The nanobody covered a mostly helical surface of holo-[acyl-carrier-protein] synthase, where a methionine and a tryptophan formed a hydrophobic patch bordered by polar and charged side chains.

Target sequence: MLGLGHDVVDVPAFAKQLNEPGTRMRNLFSMREIWQTAQRSQLKHDDEAVHLAARWAGKEAFLKAWCAAISRHAKDGAEVAYPYTLDNFPWVRIEILDDSHGVPRVILSSEVQRKVQQSLGLPLDPVCQSYDISISISHDGPIASAVVMLEI

Starting nanobody: QVQLQESGGGLVQAGGSLRLSCTASGRTSSIIYRGWFRQAPGKDREFVAAINVRSGLTDNAGSVKGRFTISRDNAKNTVYLQMNSLKPEDTAVYYCAALARISPGSTNLKEYWGQGTQVTVSS

This is the structural model for those sequences.
């Protein structure tokens, strides 16, 4: 089973929206993600908006990869339903976090992990995840880009 | 410009409870987020919990969800970490942290750390 997703974020536009009075864009990120972006920005001496944009690209790429996997699963004759609508998608529960070596990872809450397993007809095992999630993120100039792959 | 002081660490048996405190001084009005991190011997420092001091919204690491609770007392510039159902795996140095605005007009944040307090959970 394979789902592939890619997203590109215009960093200047993202930064403008992030800084508008009354914005709710920071609510799309966990406090853990906000903390890592502040740490990264200080280390690299750049704007936090760059690092939040990169994580947003990661979240959107994950959604696209998941939707592609659901669509492929349904074409194999399986009956599946989309677990979320656009209005209730749990962006905060799909975290894009760096490990200790600075390598980005997709970290799902246990509820979202269960929804992925159910939507793809995979075993519900809270200890052993029966699929892998890979992510790669790049930022250059005004563009942040992320690729996410779901595989069994 | 922001100073953080932890207290409340110590030795406790598995299944027990502790409450950590962290008091902030200096430019405390610039603080947006307060949090707790921990570092076990030989491991990297990891996120435990955070609170937005203005909204009161909280976030916890999955490994401590349901057992640890972060709370605030804004009048005292203090945040707390209530740690219940402690396990030997919770043994670590616990650090208080804050994210504060760099300047009044900035949306960028600067990170401040306390000195850490040891929590040891015996079996």
């Amino acid at each position: 089973m394979l789902g592939l997703g890619h997203d590109v974020v215009d960093v200047p536009a993202f930064a403008k929206q992030l800084n508008e009075p009354g914005t709710r864009m920071r609510n799309l990120f966990s406090m853990r993600e906000i903390w890592q972006t502040a740490q990264r920005s200080q280390l690299k001496h750049d704007d936090e908006a760059v690092h939040l944009a990169a994580r947003w690209a990661g979240k959107e790429a994950f959604l696209k990869a998941w939707c592609a996997a659901i669509s492929r699963h349904a074409k194999d004759g399986a009956e599946v339903a989309y677990p979320y609508t656009l209005d209730n998608f749990p962006w905060v529960r799909i975290e894009i976090l760096d490990d200790s070596h600075g390598v980005p990872r997709v970290i799902l809450s246990s509820e979202v992990q269960r929804k992925v397993q159910q939507s793809l007809g995979l075993p519900l095992d809270p200890v052993c995840q029966s699929y892998d999630i890979s992510i790669s993120i790049s930022h250059d100039g005004p563009i942040a880009s992320a690729v996410v792959m779901l595989e069994i | 410009q922001v100073q953080l002081q932890e207290s409340g660490g110590g030795l406790v048996q598995a299944g027990g409870s502790l409450r950590l405190s962290c008091t902030a001084s200096g430019r405390t009005s610039s603080i947006i987020y307060r949090g707790w991190f921990r570092q076990a011997p030989g491991k990297d420092r990891e996120f435990v919990a955070a609170i937005n001091v203005r909204s009161g919204l909280t976030d916890n690491a999955g490994s401590v969800k349901g057992r640890f609770t972060i709370s605030r007392d804004n009048a005292k510039n203090t945040v707390y970490l209530q740690m219940n159902s402690l396990k030997p795996e919770d043994t670590a140095v616990y650090y208080c942290a804050a994210l504060a605005r760099i300047s009044p007009g900035s949306t960028n944040l600067k990170e401040y750390w306390g000195q850490g307090t040891q929590v040891t959970v015996s079996s």

Numbering runs sequentially along each chain and follows no antibody scheme. All structures and binding outcomes here were computed, with no affinity measurement behind them.

At the start, the target's Trp35 lay among binder residues Tyr33, Phe37, Ala50, Ala97 and Leu99, and formed a hydrogen bond with binder Glu111. CDR2 covered the target's Met31, while CDR3 reached across to its Asn19, Gln39, Gln42 and Glu48. Each step was made on the baseline, the best design up to that point, and judged against it.

## Step 1: D59T/L99I

Here D59T/L99I sharply lowered predicted binding. Binder Asp59 had hydrogen-bonded to the backbone of target Met31, and binder Leu99 had rested against target Trp35 and Ala38. The variant could not be placed reliably, so the effects of the two β-branched replacements could not be separated. Neither was kept.

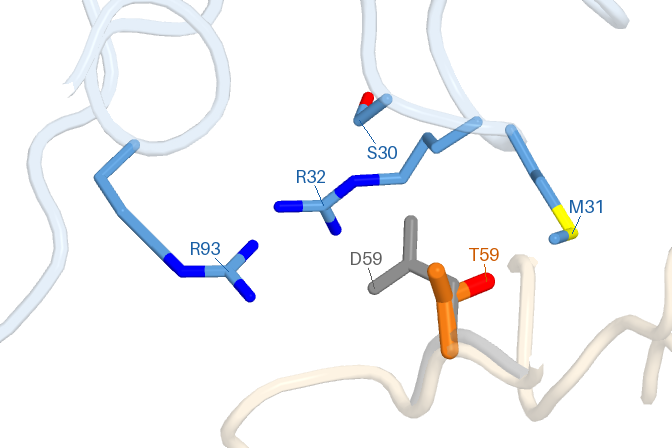
D59T laid onto the baseline pose, with the old side chain gray, the new one orange, and target Ser30, Met31, Arg32 and Arg93 blue. Dashes in these pictures mark polar contacts in a single prediction; some don't hold up in repeat predictions, and the text doesn't count them.

## Step 2: A97D/E111M

The A97D/E111M pair severely compromised predicted affinity and was dropped. No dependable complex emerged. Aspartate would put a charge where binder Ala97 had met target Trp35, and methionine could not reproduce binder Glu111's hydrogen bonds to target Trp35 and Gln39. Either might have hurt.

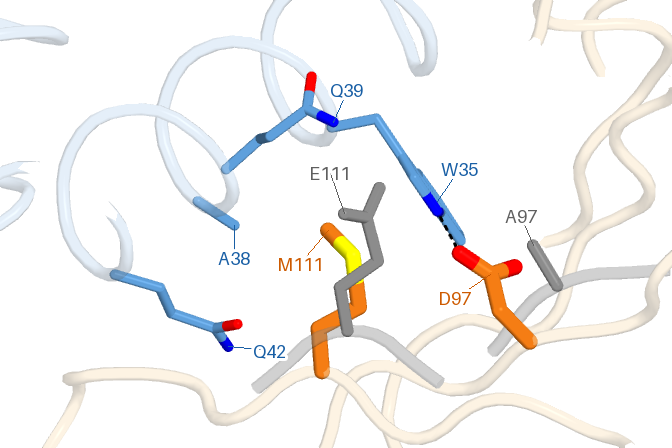
A97D and E111M beside target Trp35, Ala38, Gln39 and Gln42.

## Step 3: A97N/L109V

In sum, A97N/L109V was a large predicted setback, and the baseline stood. The binding mode became uncertain. Asparagine may have crowded target Trp35, or valine may have disturbed the binder backbone at 109, which had hydrogen-bonded to target Gln42 and Glu48.

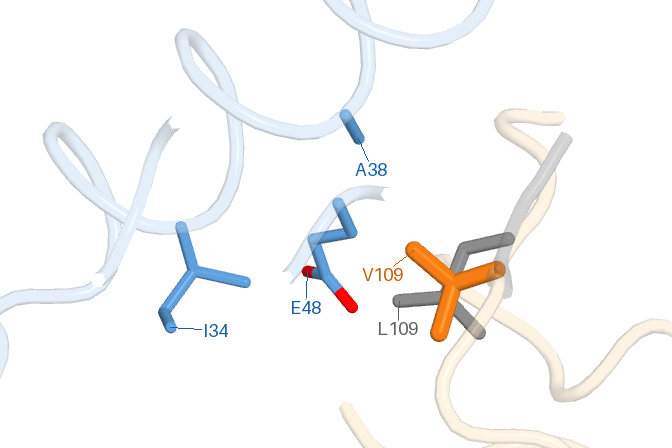
L109V with target Ile34, Ala38 and Glu48.

## Step 4: A97I/L109Q

The computed verdict on A97I/L109Q was much worse binding, and the pair was discarded. The old contacts with target Trp35, Gln42 and Glu48 gave way to an unresolved interface. Isoleucine kept binder position 97 hydrophobic, hinting that size mattered there, although the glutamine could equally have been responsible.

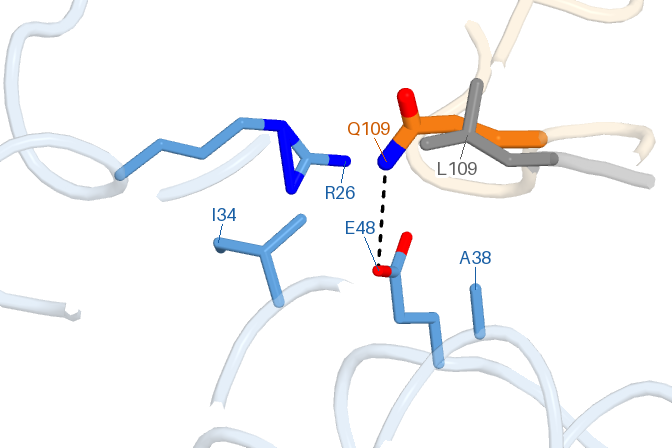
L109Q with target Arg26, Ile34, Ala38 and Glu48.

## Step 5: E111M

Here E111M alone lowered predicted binding and was not retained. Methionine still lay against target Trp35 and Gln39 but lost the hydrogen bonds to both. Other contacts shifted: binder Leu99 reached target Ile34, while binder Asn108 stopped packing against target Glu48. The indole NH and glutamine amide probably needed an acceptor such as the carboxylate, which nonpolar contact did not replace.

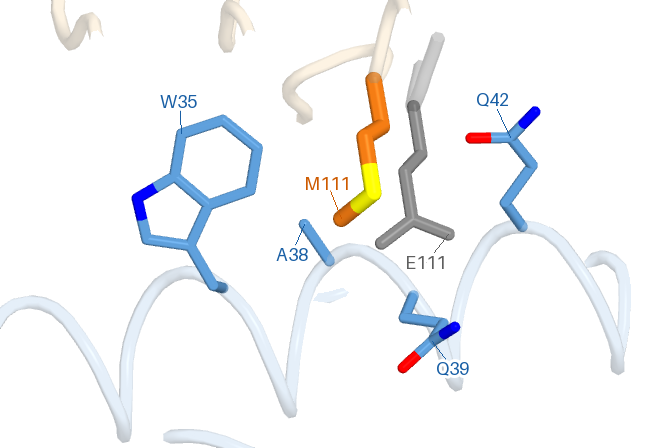
E111M among target Trp35, Ala38, Gln39 and Gln42.

## Step 6: D59T

The D59T substitution badly compromised predicted affinity and was rejected. It left no trustworthy pose, so it would have sufficed to explain step 1. Binder Asp59 had both touched target Met31 and bonded to its backbone; the shorter, neutral threonine presumably could not maintain that bond.

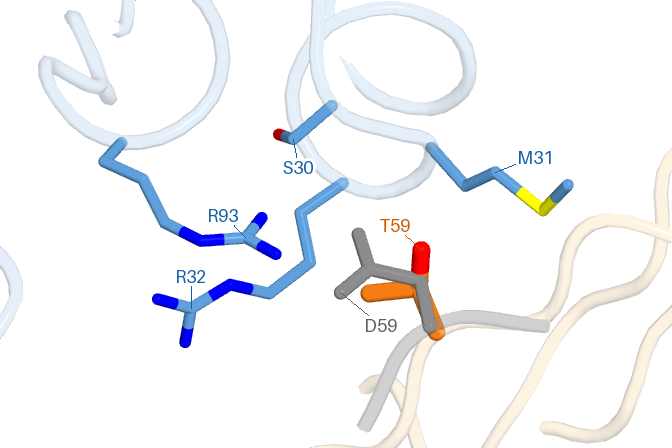
D59T near target Ser30, Met31, Arg32 and Arg93.

## Step 7: I51P/L109W

I51P/L109W amounted to a major predicted setback, leaving the baseline unchanged. Binder Ile51 had only grazed target Met31, whereas binder Leu109 had leaned on target Glu48. Proline might have distorted the strand entering CDR2, or tryptophan might have been too bulky, but there was no reliable structure to decide between them.

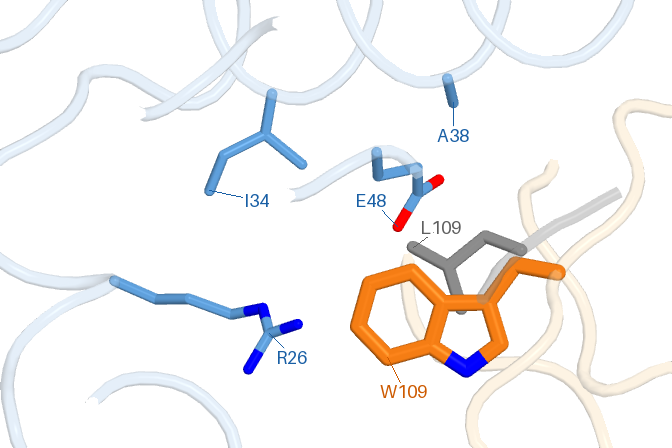
L109W laid onto the baseline pose, near target Arg26, Ile34, Ala38 and Glu48.

## Step 8: N52L/A97F

For N52L/A97F, the verdict was greatly worsened predicted binding, and neither was kept. The nanobody had no well-defined placement. Binder Asn52 had been marginal to target Met31, while binder Ala97 directly abutted target Trp35, making a clash between rings a plausible but unproven cause.

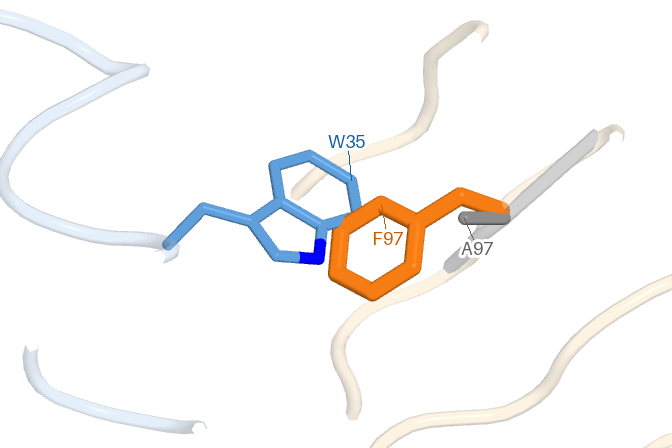
A97F laid onto the baseline pose, beside target Trp35.

## Step 9: R34L/L57R

Here R34L/L57R raised predicted binding and became the baseline. Binder Arg57 in CDR2 lay against target Met31, which leucine had scarcely reached, and binder Phe47 also gained contact with that methionine. Binder Asp59 was no longer close to the like-charged target Glu95, although CDR3 gave up some contact with target Glu48. Binder position 34 remained peripheral to target Trp35. Arginine's long aliphatic stem may have helped cover the methionine, but its contribution was not isolated.

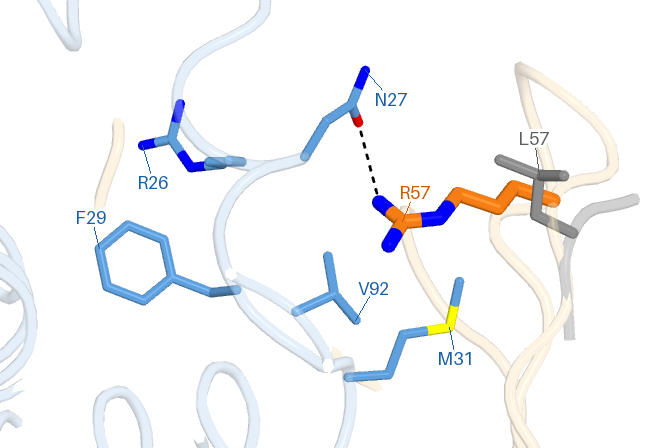
L57R with target Arg26, Asn27, Phe29, Met31 and Val92.

## Step 10: A97Y

The A97Y substitution severely compromised predicted affinity and was dropped. Changing binder Ala97 alone was enough to leave the complex unresolved. Its methyl group had touched target Trp35, and a phenol ring probably took up space that the indole needed.

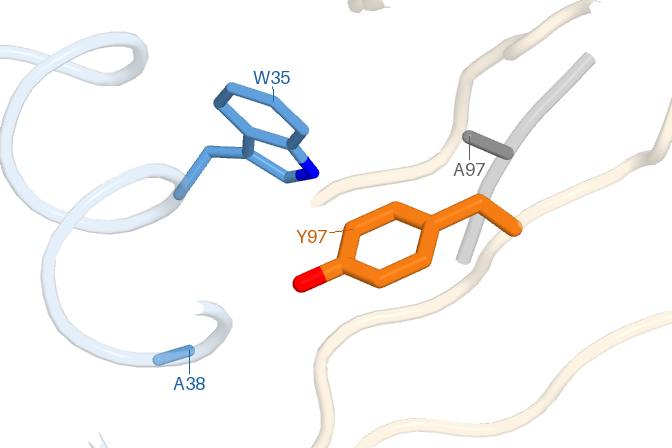
A97Y beside target Trp35 and Ala38.

## Step 11: L34I/T107Y

Overall, L34I/T107Y was a predicted improvement, and both were carried forward. Binder Tyr107 kept threonine's contact with target Asn19 and added a backbone hydrogen bond to target Arg26. Nearby, binder Leu109 gained packing and a backbone hydrogen bond with target Glu48. Binder Ile34, like leucine, merely brushed target Trp35. These contacts suggested a better-seated CDR3, without establishing which substitution was responsible.

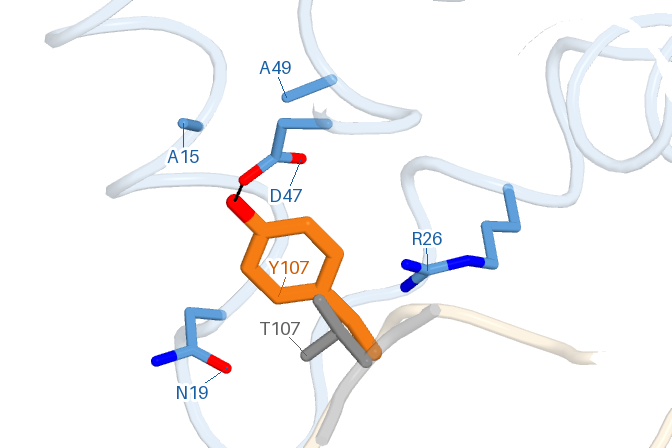
T107Y with target Ala15, Asn19, Arg26, Asp47 and Ala49.

## Step 12: A50S/D59M

The modelled verdict on A50S/D59M was far weaker binding, so the baseline stayed. No credible pose resulted. Serine added a hydroxyl where binder Ala50 had touched target Met31 and Trp35, and methionine removed the carboxylate that had bonded to the Met31 backbone. Both were plausible liabilities.

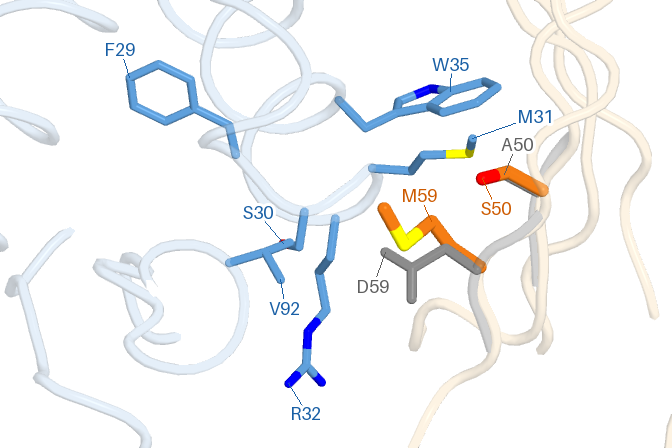
A50S and D59M laid onto the baseline pose, near target Met31, Arg32 and Trp35.

## Step 13: L109H

Here L109H raised predicted binding and joined the baseline. Histidine preserved the packing and backbone hydrogen bond with target Glu48 and added a side-chain hydrogen bond to it. An imidazole can donate to a carboxylate as leucine cannot, which likely explained the gain. That came despite losing backbone bonds from binder 109 to target Gln42 and from binder Tyr107 to target Arg26, along with binder Tyr33's contact with target Met31.

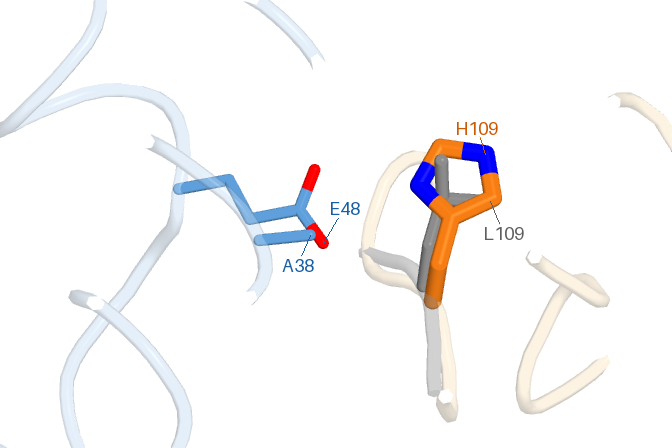
L109H beside target Ala38 and Glu48.

## Step 14: A98E

The A98E substitution heavily compromised predicted affinity and was discarded. Binder Ala98 had hardly met target Trp35, and the variant could not be positioned with confidence, so the contacts did not explain the loss. A larger, charged residue may have upset the base of CDR3.

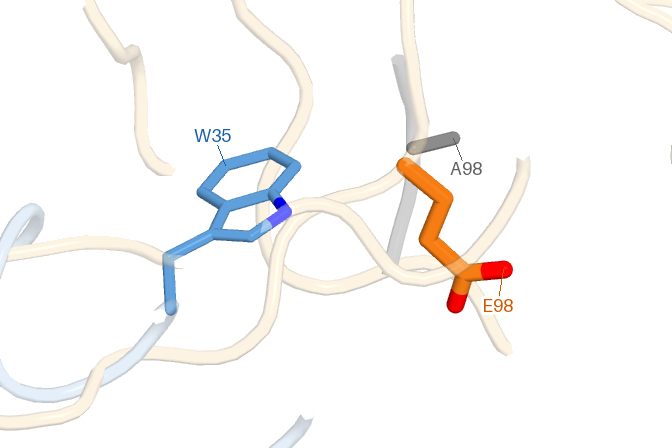
A98E laid onto the baseline pose, near target Trp35.

## Step 15: K110N/E111V

Taken together, K110N/E111V was a predicted setback and was not kept. Binder position 110 made no consistent target contact before or after. Binder Val111 touched target Ala38, Gln39 and Gln42 but lacked glutamate's hydrogen bonds to Trp35 and Gln39. New contacts between binder Tyr107 and target Asp47 apparently did not compensate. As with E111M, the missing acceptor was the likely cause.

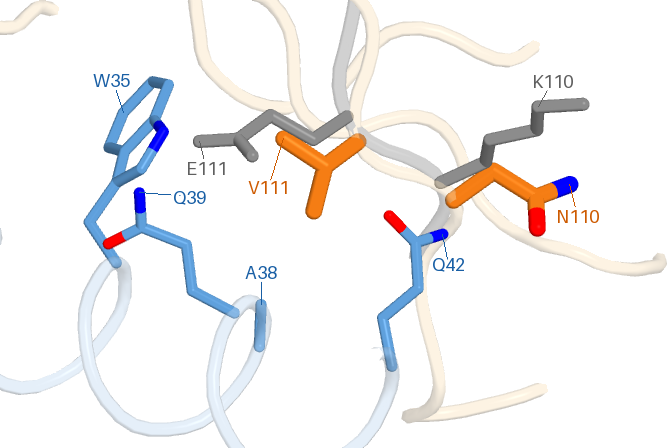
K110N and E111V with target Trp35, Ala38, Gln39 and Gln42.

## Step 16: A97E

For A97E, the computed verdict was much weaker binding, and alanine was retained. Binder Glu97 stayed against target Trp35 and even hydrogen-bonded to it, but binder Glu111 lost its own bond to that residue. The indole has only one NH to donate, so the substitution probably just exchanged partners while forcing bulk and charge into a tight site.

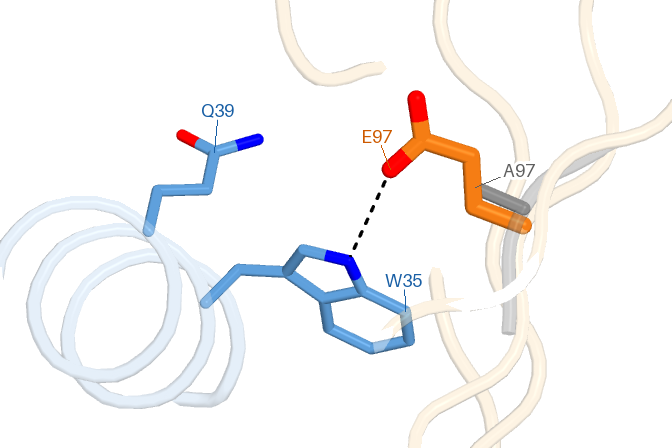
A97E beside target Trp35 and Gln39.

## Step 17: I34R/K110N

Here I34R/K110N kept predicted binding about steady, and the baseline was not replaced. The restored binder Arg34 skimmed target Trp35 as isoleucine had, binder Asn110 just reached target Gln42, and binder Tyr33 regained contact with target Met31. Unless opposing effects cancelled, both substitutions mattered little, which pointed toward positions 57, 107 and 111 in steps 9, 11 and 15.

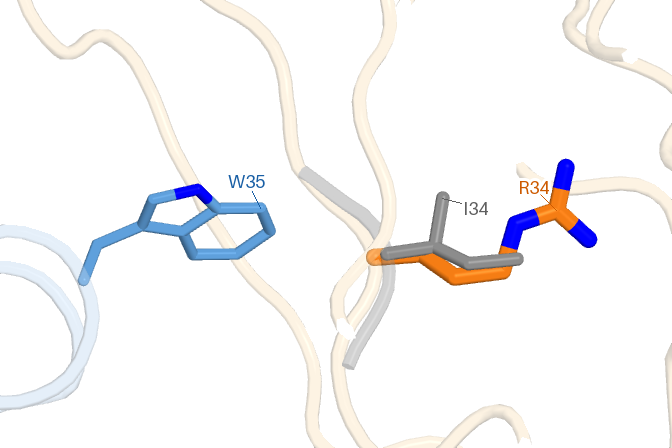
I34R near target Trp35.

## Step 18: D59E/L99Y

The D59E/L99Y pair severely compromised predicted affinity and was rejected. The interface was too uncertain to interpret. Glutamate kept the charge at binder 59 but may have been too long for the bond to the backbone of target Met31, while tyrosine may have overfilled leucine's place against target Trp35 and Ala38.

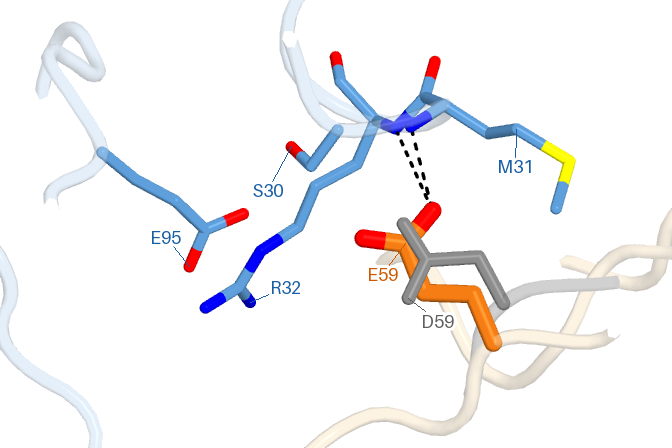
D59E with target Ser30, Met31, Arg32 and Glu95.

## The resulting design

The best design came from step 13 and carried R34I/L57R/T107Y/L109H relative to the start. It was predicted to bind far better than the starting nanobody, with a confidently modelled interface.

Final sequence: QVQLQESGGGLVQAGGSLRLSCTASGRTSSIIYIGWFRQAPGKDREFVAAINVRSGRTDNAGSVKGRFTISRDNAKNTVYLQMNSLKPEDTAVYYCAALARISPGSYNHKEYWGQGTQVTVSS

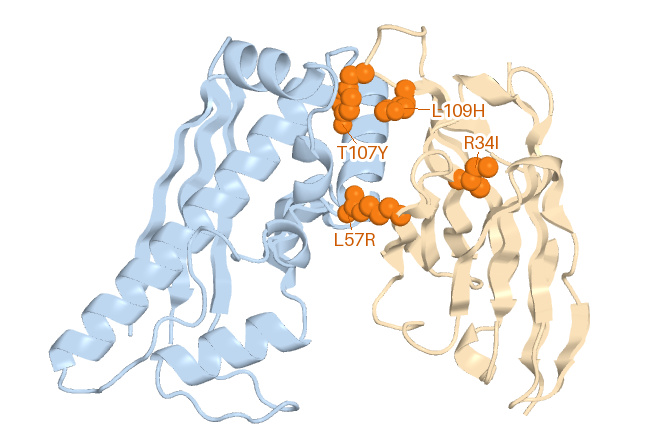
The whole final complex, with the target pale blue, the binder pale orange, and side chains that differ from the start as orange spheres.

## What this target wants

The predictions favored a snug, largely hydrophobic seat for target Trp35: aromatic Tyr33 and Phe37, aliphatic Leu99, and small Ala50 and Ala97 in the binder. Every variant with a larger residue at 97 fared far worse, though only tyrosine and glutamate were tested alone. Two binder carboxylates appeared to secure this core, Asp59 at the backbone of target Met31 and Glu111 at target Trp35 and Gln39. Binder framework residues Phe47 and Asp44, never varied, met target Arg32 and Ser100 respectively.

Predicted gains accompanied changes around that core. The favored binder had a long Arg57 covering target Met31 and, in the final model, bonding to the backbone of target Phe29. It also had an aromatic Tyr107 against target Asn19 and Arg26, and a hydrogen-bond donor, His109, facing target Glu48. Only the histidine's benefit was shown in isolation.

The predictions argued against enlarging binder Ala97, putting glutamate at 98, replacing Asp59, or trading Glu111 for a hydrophobic side chain. They favored leaving the tryptophan seat and its polar anchors intact while improving the fit at the rim.